Q: What surface does the binder cover on this target, large ribosomal subunit protein eL33 from the TACK group of archaea?

Target sequence: MSITVLKGSTGIIINYRRAKHDQKTNEILIKFPGINSEKTAAKLIGKKIIWESPKGKRIKGKIVATHGKKGTLRARMEKGIPGEAIGGQVILY

Starting nanobody sequence: QVQLQESGGGLVQSGGSLRLSCAASRNLLDLFEMGWYRQAPGNQRELVASITGFGNTKYVDSVKGRFTISRDIAENTVYLQMNSLNPEDTAVYYCKGLELGDDPDVDYWGKGTQVTVSS

The predicted pose of the binder on its target:
């Protein structure tokens, strides 16, 4: 298997990592198409992502860990992202 | 390092159309944002249109409804369709590409192509 997620690939923001008190809105869960196992997801650790608001605000982030066994990834963004970004996209850069 | 090469400029009469192309030396997906800028003599270079990896576009007000930016990933080319041209559109048009990085981001510029709109 050779799963290469190239620059320009889009991922989906699933949710914030936590939905509890003192939630860090800069920690999110993301999923890329075709990345369906922890082993393949781990290859994306260290890769950089960007989110852009409808008005053009840009927030950069980095994939920091796998989350669970089914290919979900945890990312840390440089700033908190708004709730409207959930269900939206990030781009690998 | 990315090289950008513009083409499609020339002389056109008012009311006419031109399509500018910008060919990139690398995969366009390496560039988060592509844009067209223009500079008339005596003026500062100004944004005309841009498109991001998300497909979001921006246009300066003076070209809205007349110009359309697009890209063809397979051809590594960005286009500017310019309709209903008027003499105020006369300028050198430059292609710009933005590569995101670890501080700093990198801008690449083409050499420009002249567009002249006669009355």
């Amino acid at each position: 298997m050779s799963i290469t997620v190239l620059k320009g690939s889009t991922g989906i923001i699933i949710n914030y990592r936590r939905a509890k008190h003192d939630q860090k809105t800069n920690e999110i869960l993301i999923k890329f198409p075709g990345i369906n196992s922890e082993k393949t997801a781990a290859k994306l650790i260290g890769k950089k992502i960007i989110w852009e608001s409808p008005k053009g605000k840009r927030i950069k982030g980095k994939i920091v860990a796998t989350h669970g066994k089914k290919g979900t990834l945890r990312a840390r963004m440089e700033k908190g992202i708004p709730g409207e970004a959930i269900g939206g996209q990030v781009i690998l850069y | 390092q990315v090289q950008l090469q513009e083409s499609g400029g020339g002389l056109v009469q008012s009311g006419g159309s031109l399509r500018l192309s910008c060919a990139a030396s690398r995969n366009l997906l390496d560039l988060f944002e592509m844009g067209w800028y223009r500079q008339a003599p005596g003026n500062q270079r100004e944004l005309v249109a841009s498109i991001t990896g998300f497909g979001n576009t921006k246009y300066v007000d003076s070209v809205k409804g007349r110009f359309t930016i697009s890209r063809d990933i397979a051809e590594n080319t960005v286009y500017l369709q310019m309709n209903s041209l008027n003499p105020e559109d006369t300028a050198v048009y430059y292609c710009k590409g933005l590569e995101l990085g670890d501080d700093p981001d990198v801008d690449y510029w083409g050499k420009g192509t002249q567009v002249t709109v006669s009355s």

A: It covers a patch made mostly of strands, where the target's hydrophobic Ile50, Val90 and Ile91 lie among the basic Lys7, Lys48, Arg58 and Lys60 and the acidic Glu52. All structures and outcomes here are computed, and none is measured. Numbering runs sequentially along each chain, without an antibody scheme.

Q: Glu33 in the nanobody's CDR1 forms a salt bridge with the target's Arg58. What does Glu33 to Gln do?

A: This mutation is predicted to be damaging. Gln still hydrogen-bonds to Arg58, but a neutral amide is probably a poorer partner for arginine than a carboxylate. The starting design stays.

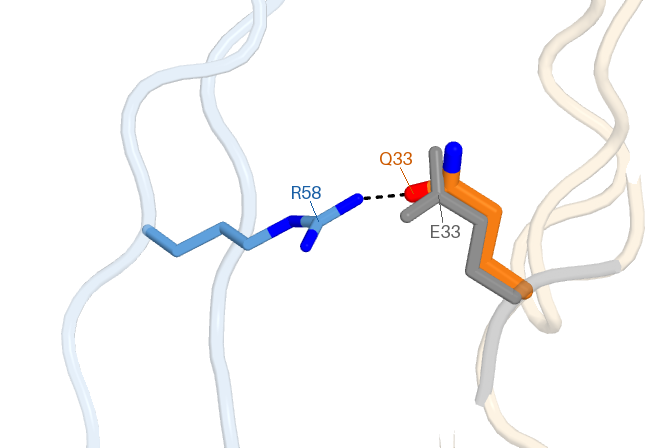
Glu33 to Gln beside Arg58, with the old side chain gray, the new one orange and the target blue. In every panel, a dashed line is a polar contact in that particular model; some don't hold up in repeat predictions, and the text doesn't count them.

Q: A candidate combines Phe54 to His in CDR2 with Leu98 to Glu and Leu100 to Gln in CDR3. What do those residues touch, and what happens?

A: Phe54 rests against the target's Trp51, Glu52, Gln89, Val90 and Ile91. Leu98 grazes the target's Arg58, and Leu100 lies on its Ile50 and Tyr93. The combination is predicted to be severely damaging, leaving no reliable binding arrangement. Making three hydrophobic side chains polar may undo the packing, though their shares cannot be separated.

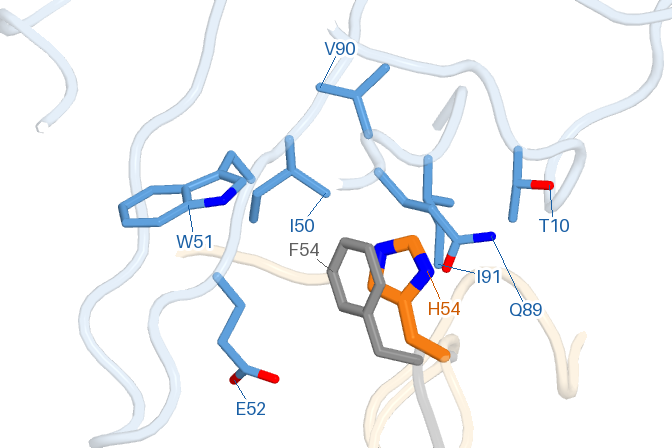
Phe54 to His, overlaid on the earlier pose, near target residues including Ile50, Trp51 and Ile91.

Q: What about Asp30 to Glu, where CDR1 brushes the target's Lys7?

A: The prediction is advantageous, making this the best design so far. Glu30 also only brushes Lys7. Elsewhere, the binder's Thr52 gains packing against the target's Glu52, while the binder's Leu29 eases off the target's Gly8. The longer side chain may let the loops settle differently, but its own contacts do not explain the gain.

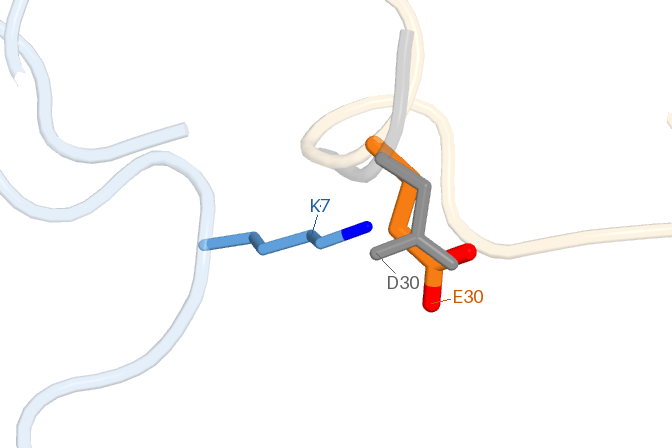
Asp30 to Glu beside the target's Lys7.

Q: Leu29 in CDR1 now only skims the target's Lys7 and Gly8. How does Leu29 to Gln fare?

A: It is predicted to be tolerated, with no real change, and is not kept. Gln skims the same pair, suggesting that this position need not be hydrophobic.

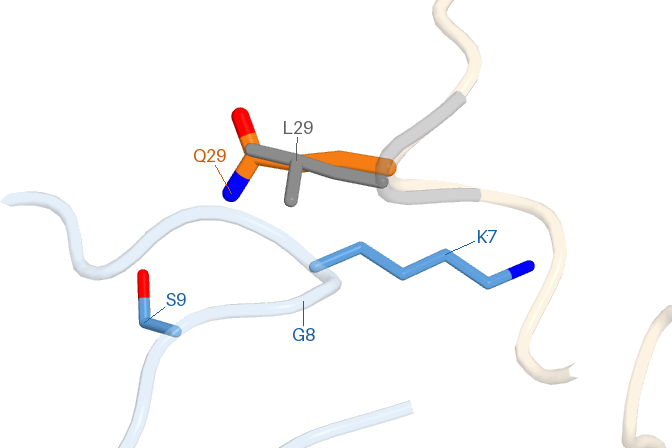
Leu29 to Gln near the target's Lys7, Gly8 and Ser9.

Q: And Leu29 to Phe, at that same light contact?

A: Phe is predicted to be damaging. It presses against the target's Gly8, so closer contact is not automatically useful. The rigid ring may be awkward to accommodate here.

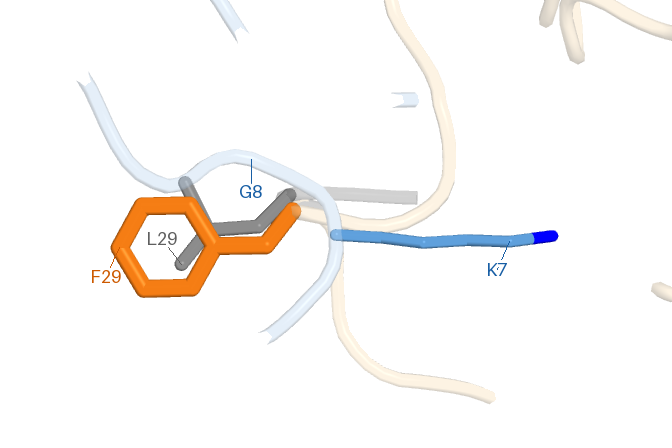
Leu29 to Phe near the target's Lys7 and Gly8.

Q: Gly53 in CDR2 lies just within reach of the target's Ile91. What comes of Gly53 to Ala?

A: The candidate is predicted to be tolerated, about level with the best design so far, which stays. Ala remains marginal to Ile91, and the binder's Asn56 gains packing against the target's Glu52. There seems to be room for a methyl group.

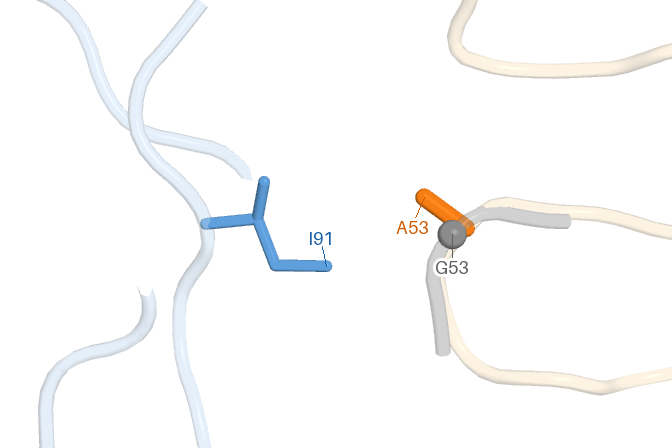
Gly53 to Ala beside the target's Ile91.

Q: Asn56 in CDR2 hydrogen-bonds to the target's Glu52, while Pro104 and Val106 in CDR3 make no lasting target contact. What follows from Asn56 to Arg, Pro104 to Asp and Val106 to Tyr?

A: Together they are predicted to be damaging. Arg56 packs and forms a salt bridge with Glu52, and hydrogen-bonds to the backbone of the target's Ser53. However, the binder's Thr52 and Phe54 lose packing against the target's Glu52 and Ile50, respectively. Those losses may outweigh the new bonds, or the CDR3 mutations, still out of contact, may disturb their loop.

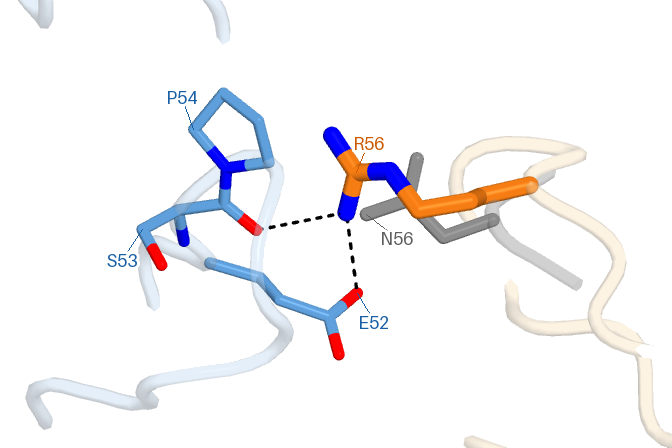
Asn56 to Arg near the target's Glu52, Ser53 and Pro54.

Q: What happens with Phe32 to Pro, Glu33 to Gln and Phe54 to Ile?

A: Phe32 in CDR1 rests on the target's Ile50 and Arg58, Glu33 pairs with that arginine, and Phe54 covers the target's Ile50 to Glu52 and Gln89 to Ile91. The predicted result is severely damaging, with no dependable placement of the binder. Losing two rings probably compounds the cost already seen for Gln33.

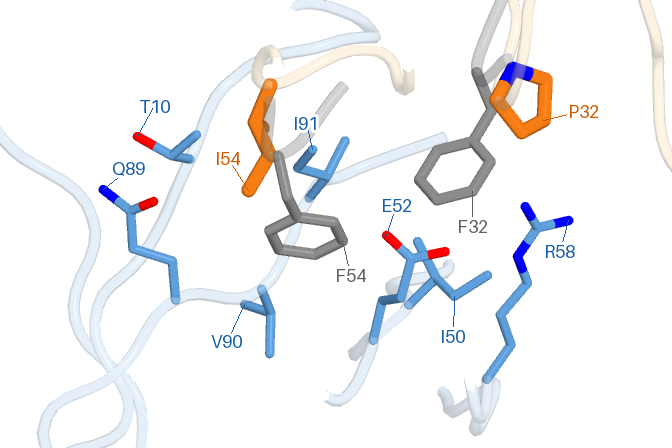
Phe54 to Ile and Phe32 to Pro, overlaid on the earlier pose, near target residues including Ile50, Arg58 and Ile91.

Q: Met34 in CDR1 has no stable contact with the target. Does Met34 to Val matter?

A: It is predicted to be tolerated, making little difference, and is not adopted. Val also stays clear of the target, and presumably fills the same role within the nanobody.

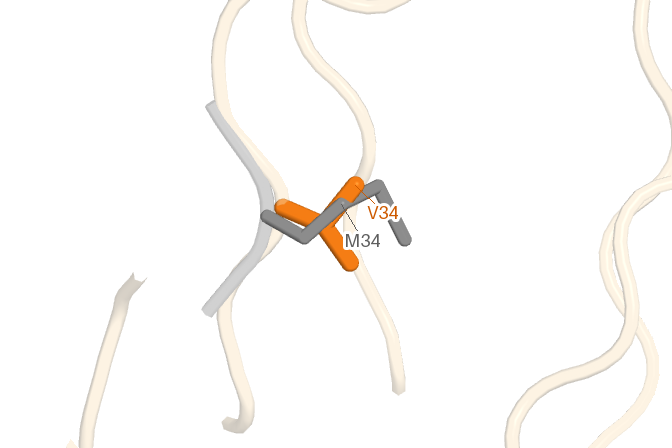
Met34 to Val, with no target residue close enough to draw.

Q: What about Gly53 to Tyr, at the light contact with the target's Ile91?

A: Here the prediction is severely damaging, and no convincing complex emerges. Since Ala fits, the likely problem is size: a tyrosine ring may crowd the target or displace the binder's neighbouring Phe54.

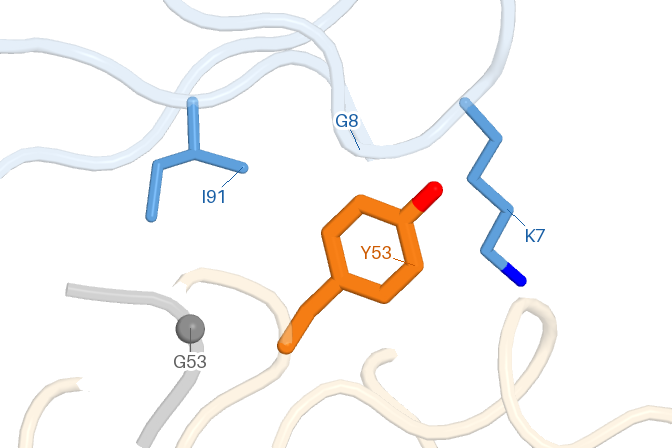
Gly53 to Tyr near the target's Lys7, Gly8 and Ile91.

Q: Glu30 grazes the target's Lys7, while Leu31 in CDR1 and Pro104 hold no regular contact. How do Glu30 to Asp, Leu31 to Ile and Pro104 to Tyr fare?

A: The set is predicted to be severely damaging. Asp30 still grazes Lys7 and the other two remain apart from the target, so contacts do not explain it. The candidate reverses the earlier gain at position 30, and losing proline may also reshape CDR3.

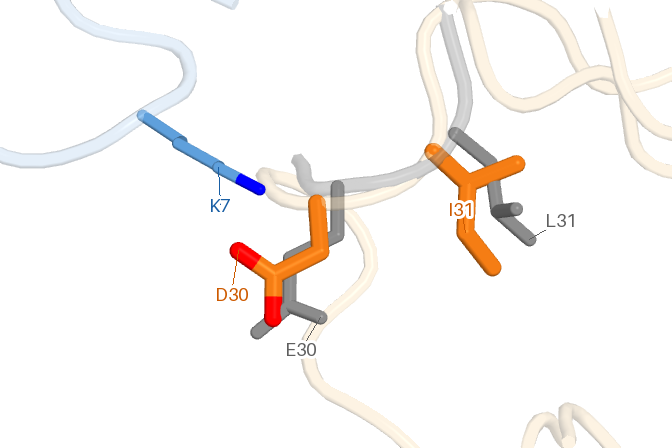
Glu30 to Asp and Leu31 to Ile near the target's Lys7.

Q: What does Leu29 to Ala do, where leucine skims the target's Lys7 and Gly8?

A: Ala is predicted to be tolerated, with no gain to carry forward. It keeps both faint contacts, so leucine's bulk apparently contributes little.

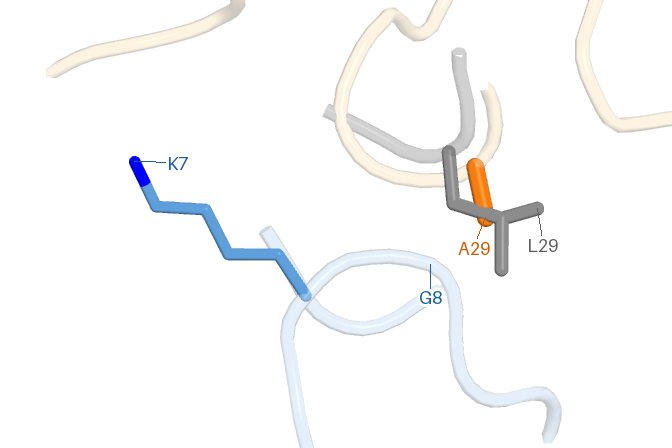
Leu29 to Ala near the target's Lys7 and Gly8.

Q: Leu98 sits at the fringe of the target's Arg58. What is the effect of Leu98 to Arg?

A: A damaging one is predicted. The new arginine brings its positive charge close to Arg58, and the two probably repel.

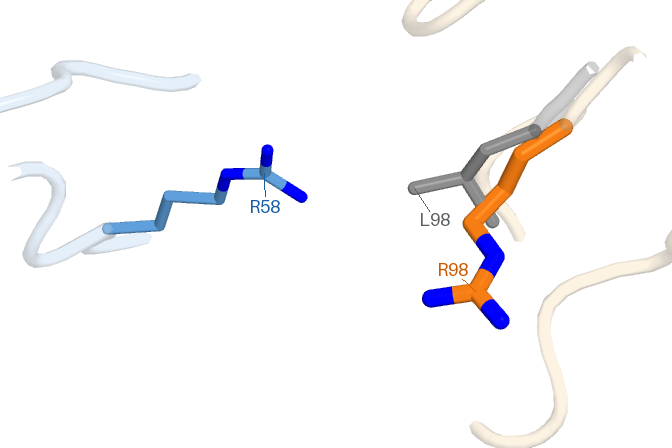
Leu98 to Arg beside the target's Arg58.

Q: And Phe32 to Pro alone, replacing the ring against the target's Ile50 and Arg58?

A: Even alone, it is predicted to be severely damaging, and the binder finds no reliable position. Proline removes the aromatic surface and constrains the CDR1 backbone, and either could be responsible.

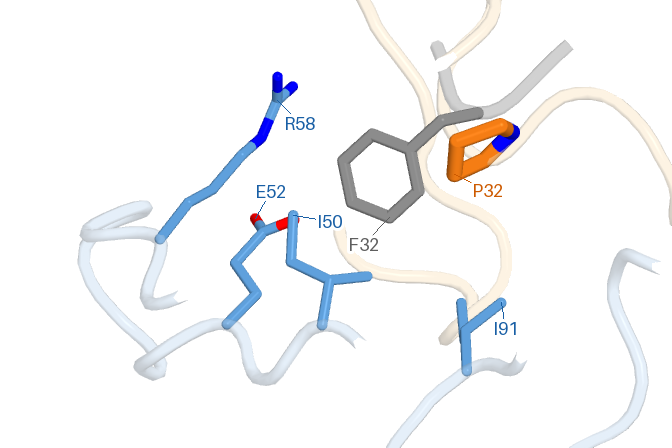
Phe32 to Pro near the target's Ile50, Glu52, Arg58 and Ile91.

Q: How does a candidate with Phe54 to Met, Asn56 to Gly and Glu99 to Arg fare?

A: Phe54 spans the target's Ile50 to Glu52 and Gln89 to Ile91, Asn56 bonds to its Glu52, and Glu99 in CDR3 brushes its Lys7. The trio is predicted to be severely damaging, with the docking left uncertain. A lost ring, a lost hydrogen bond and a positive charge near lysine could each contribute.

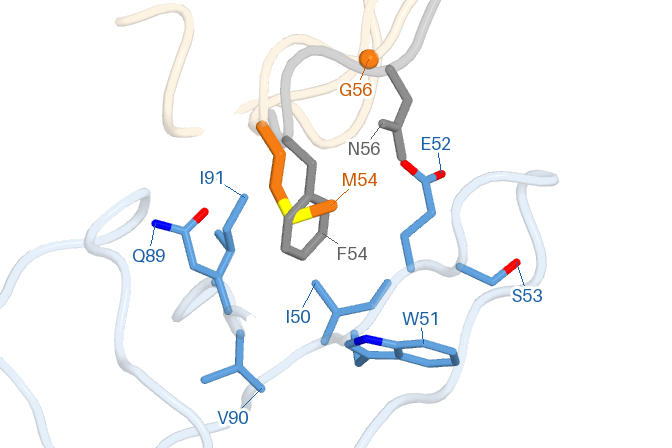
Phe54 to Met and Asn56 to Gly, overlaid on the earlier pose, near target residues including Ile50, Glu52 and Ile91.

Q: What about Glu33 to Lys, Phe54 to Thr and Glu99 to Gln?

A: Glu33 pairs with the target's Arg58, Phe54 covers the patch around its Ile50 and Ile91, and Glu99 lies near its Lys7. This candidate is predicted to be severely damaging, with no trustworthy binding geometry. Lys33 would likely repel Arg58, and Thr is probably too small to replace the ring, but neither effect is isolated.

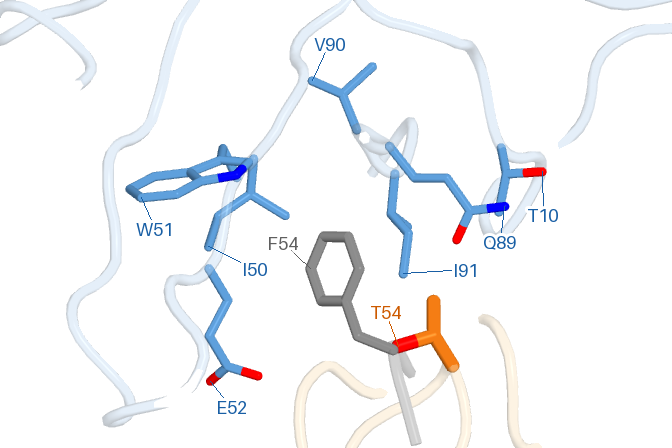
Phe54 to Thr, overlaid on the earlier pose, near target residues including Ile50, Trp51 and Ile91.

Q: Thr52 in CDR2 packs against and hydrogen-bonds to the target's Glu52, while Leu29 skims its Lys7 and Gly8, and Gly53 its Ile91. What do Leu29 to Gln, Thr52 to Ser and Gly53 to Ala do?

A: They are predicted to be advantageous, and all three enter the best design so far. Gln29 settles against Gly8, Ser52 keeps the hydrogen bond without the packing, and Ala53 stays marginal to Ile91. Gln29 and Ala53 are each neutral alone, so the gain may come from the smaller Ser52 or from the three fitting together.

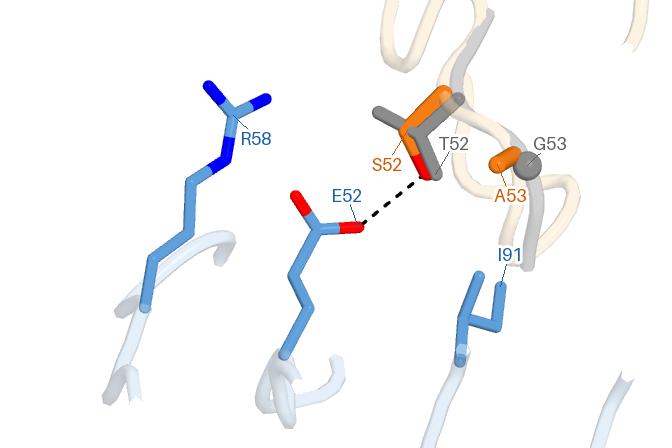
Thr52 to Ser and Gly53 to Ala near the target's Glu52, Arg58 and Ile91.

Q: What of Leu98 to Ile, where leucine grazes the target's Arg58?

A: The swap is predicted to be damaging. Ile loses even that faint contact, and its branching next to the backbone may suit the base of CDR3 less well. Shape seems to matter here as well as charge.

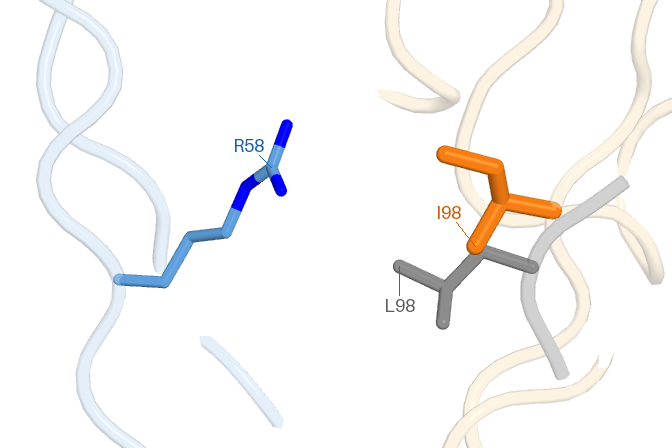
Leu98 to Ile near the target's Arg58.

Q: Leu31, Met34 and CDR3's Asp103 have no persistent target contact. What results from Leu31 to Ile, Met34 to Val and Asp103 to Glu?

A: The combination is predicted to be advantageous and is carried forward. Ile31 and Val34 stay off the target, while Glu103 forms a salt bridge with the target's Lys60. Its extra methylene plausibly supplies the reach, although that mutation is not examined alone.

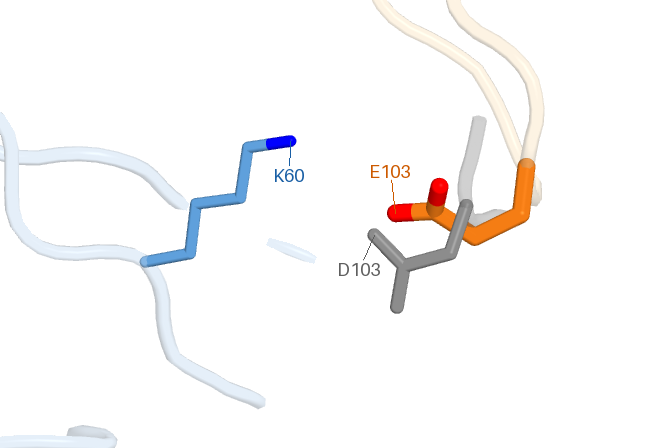
Asp103 to Glu beside the target's Lys60.

Q: Which design is best overall?

A: That last candidate, which is predicted to be far better than the start and has a confidently modelled interface. It carries Asp30 to Glu, then Leu29 to Gln, Thr52 to Ser and Gly53 to Ala, then Leu31 to Ile, Met34 to Val and Asp103 to Glu.

Final sequence: QVQLQESGGGLVQSGGSLRLSCAASRNLQEIFEVGWYRQAPGNQRELVASISAFGNTKYVDSVKGRFTISRDIAENTVYLQMNSLNPEDTAVYYCKGLELGDEPDVDYWGKGTQVTVSS

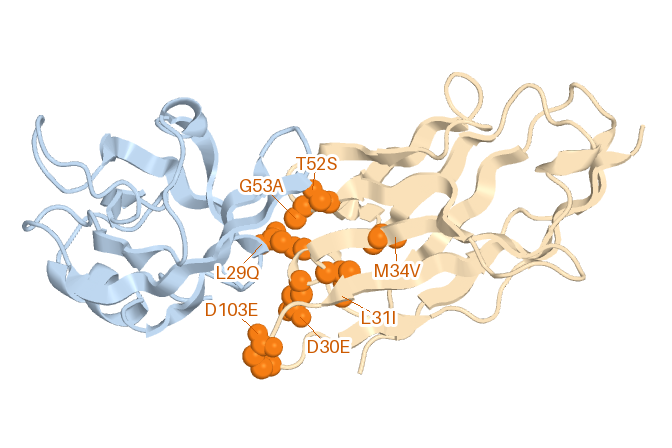
The final complex, with the target pale blue, the binder pale orange and side chains that differ from the start as orange spheres.

Q: What does this target want from a binder?

A: The predictions favor hydrophobic packing surrounded by acidic side chains. The binder's Phe32, Phe54 and Leu100 converge on the target's Ile50, with Phe54 also covering Val90 and Ile91, though Phe54 and Leu100 are only ever mutated in combinations. Around them, the binder's Glu33 pairs with the target's Arg58, Glu99 with Lys7, Asp102 with Lys48, and both Glu103 and Asp105 with Lys60. The binder's small, polar Ser52 and Asn56 hydrogen-bond to the target's Glu52.

On the binder, the predictions also prefer Glu at position 30, Leu at 98 and a small residue at 53. They argue against rings at 29 or 53, proline at 32, removing the charge at 33, and placing positive charge beside the target's Arg58.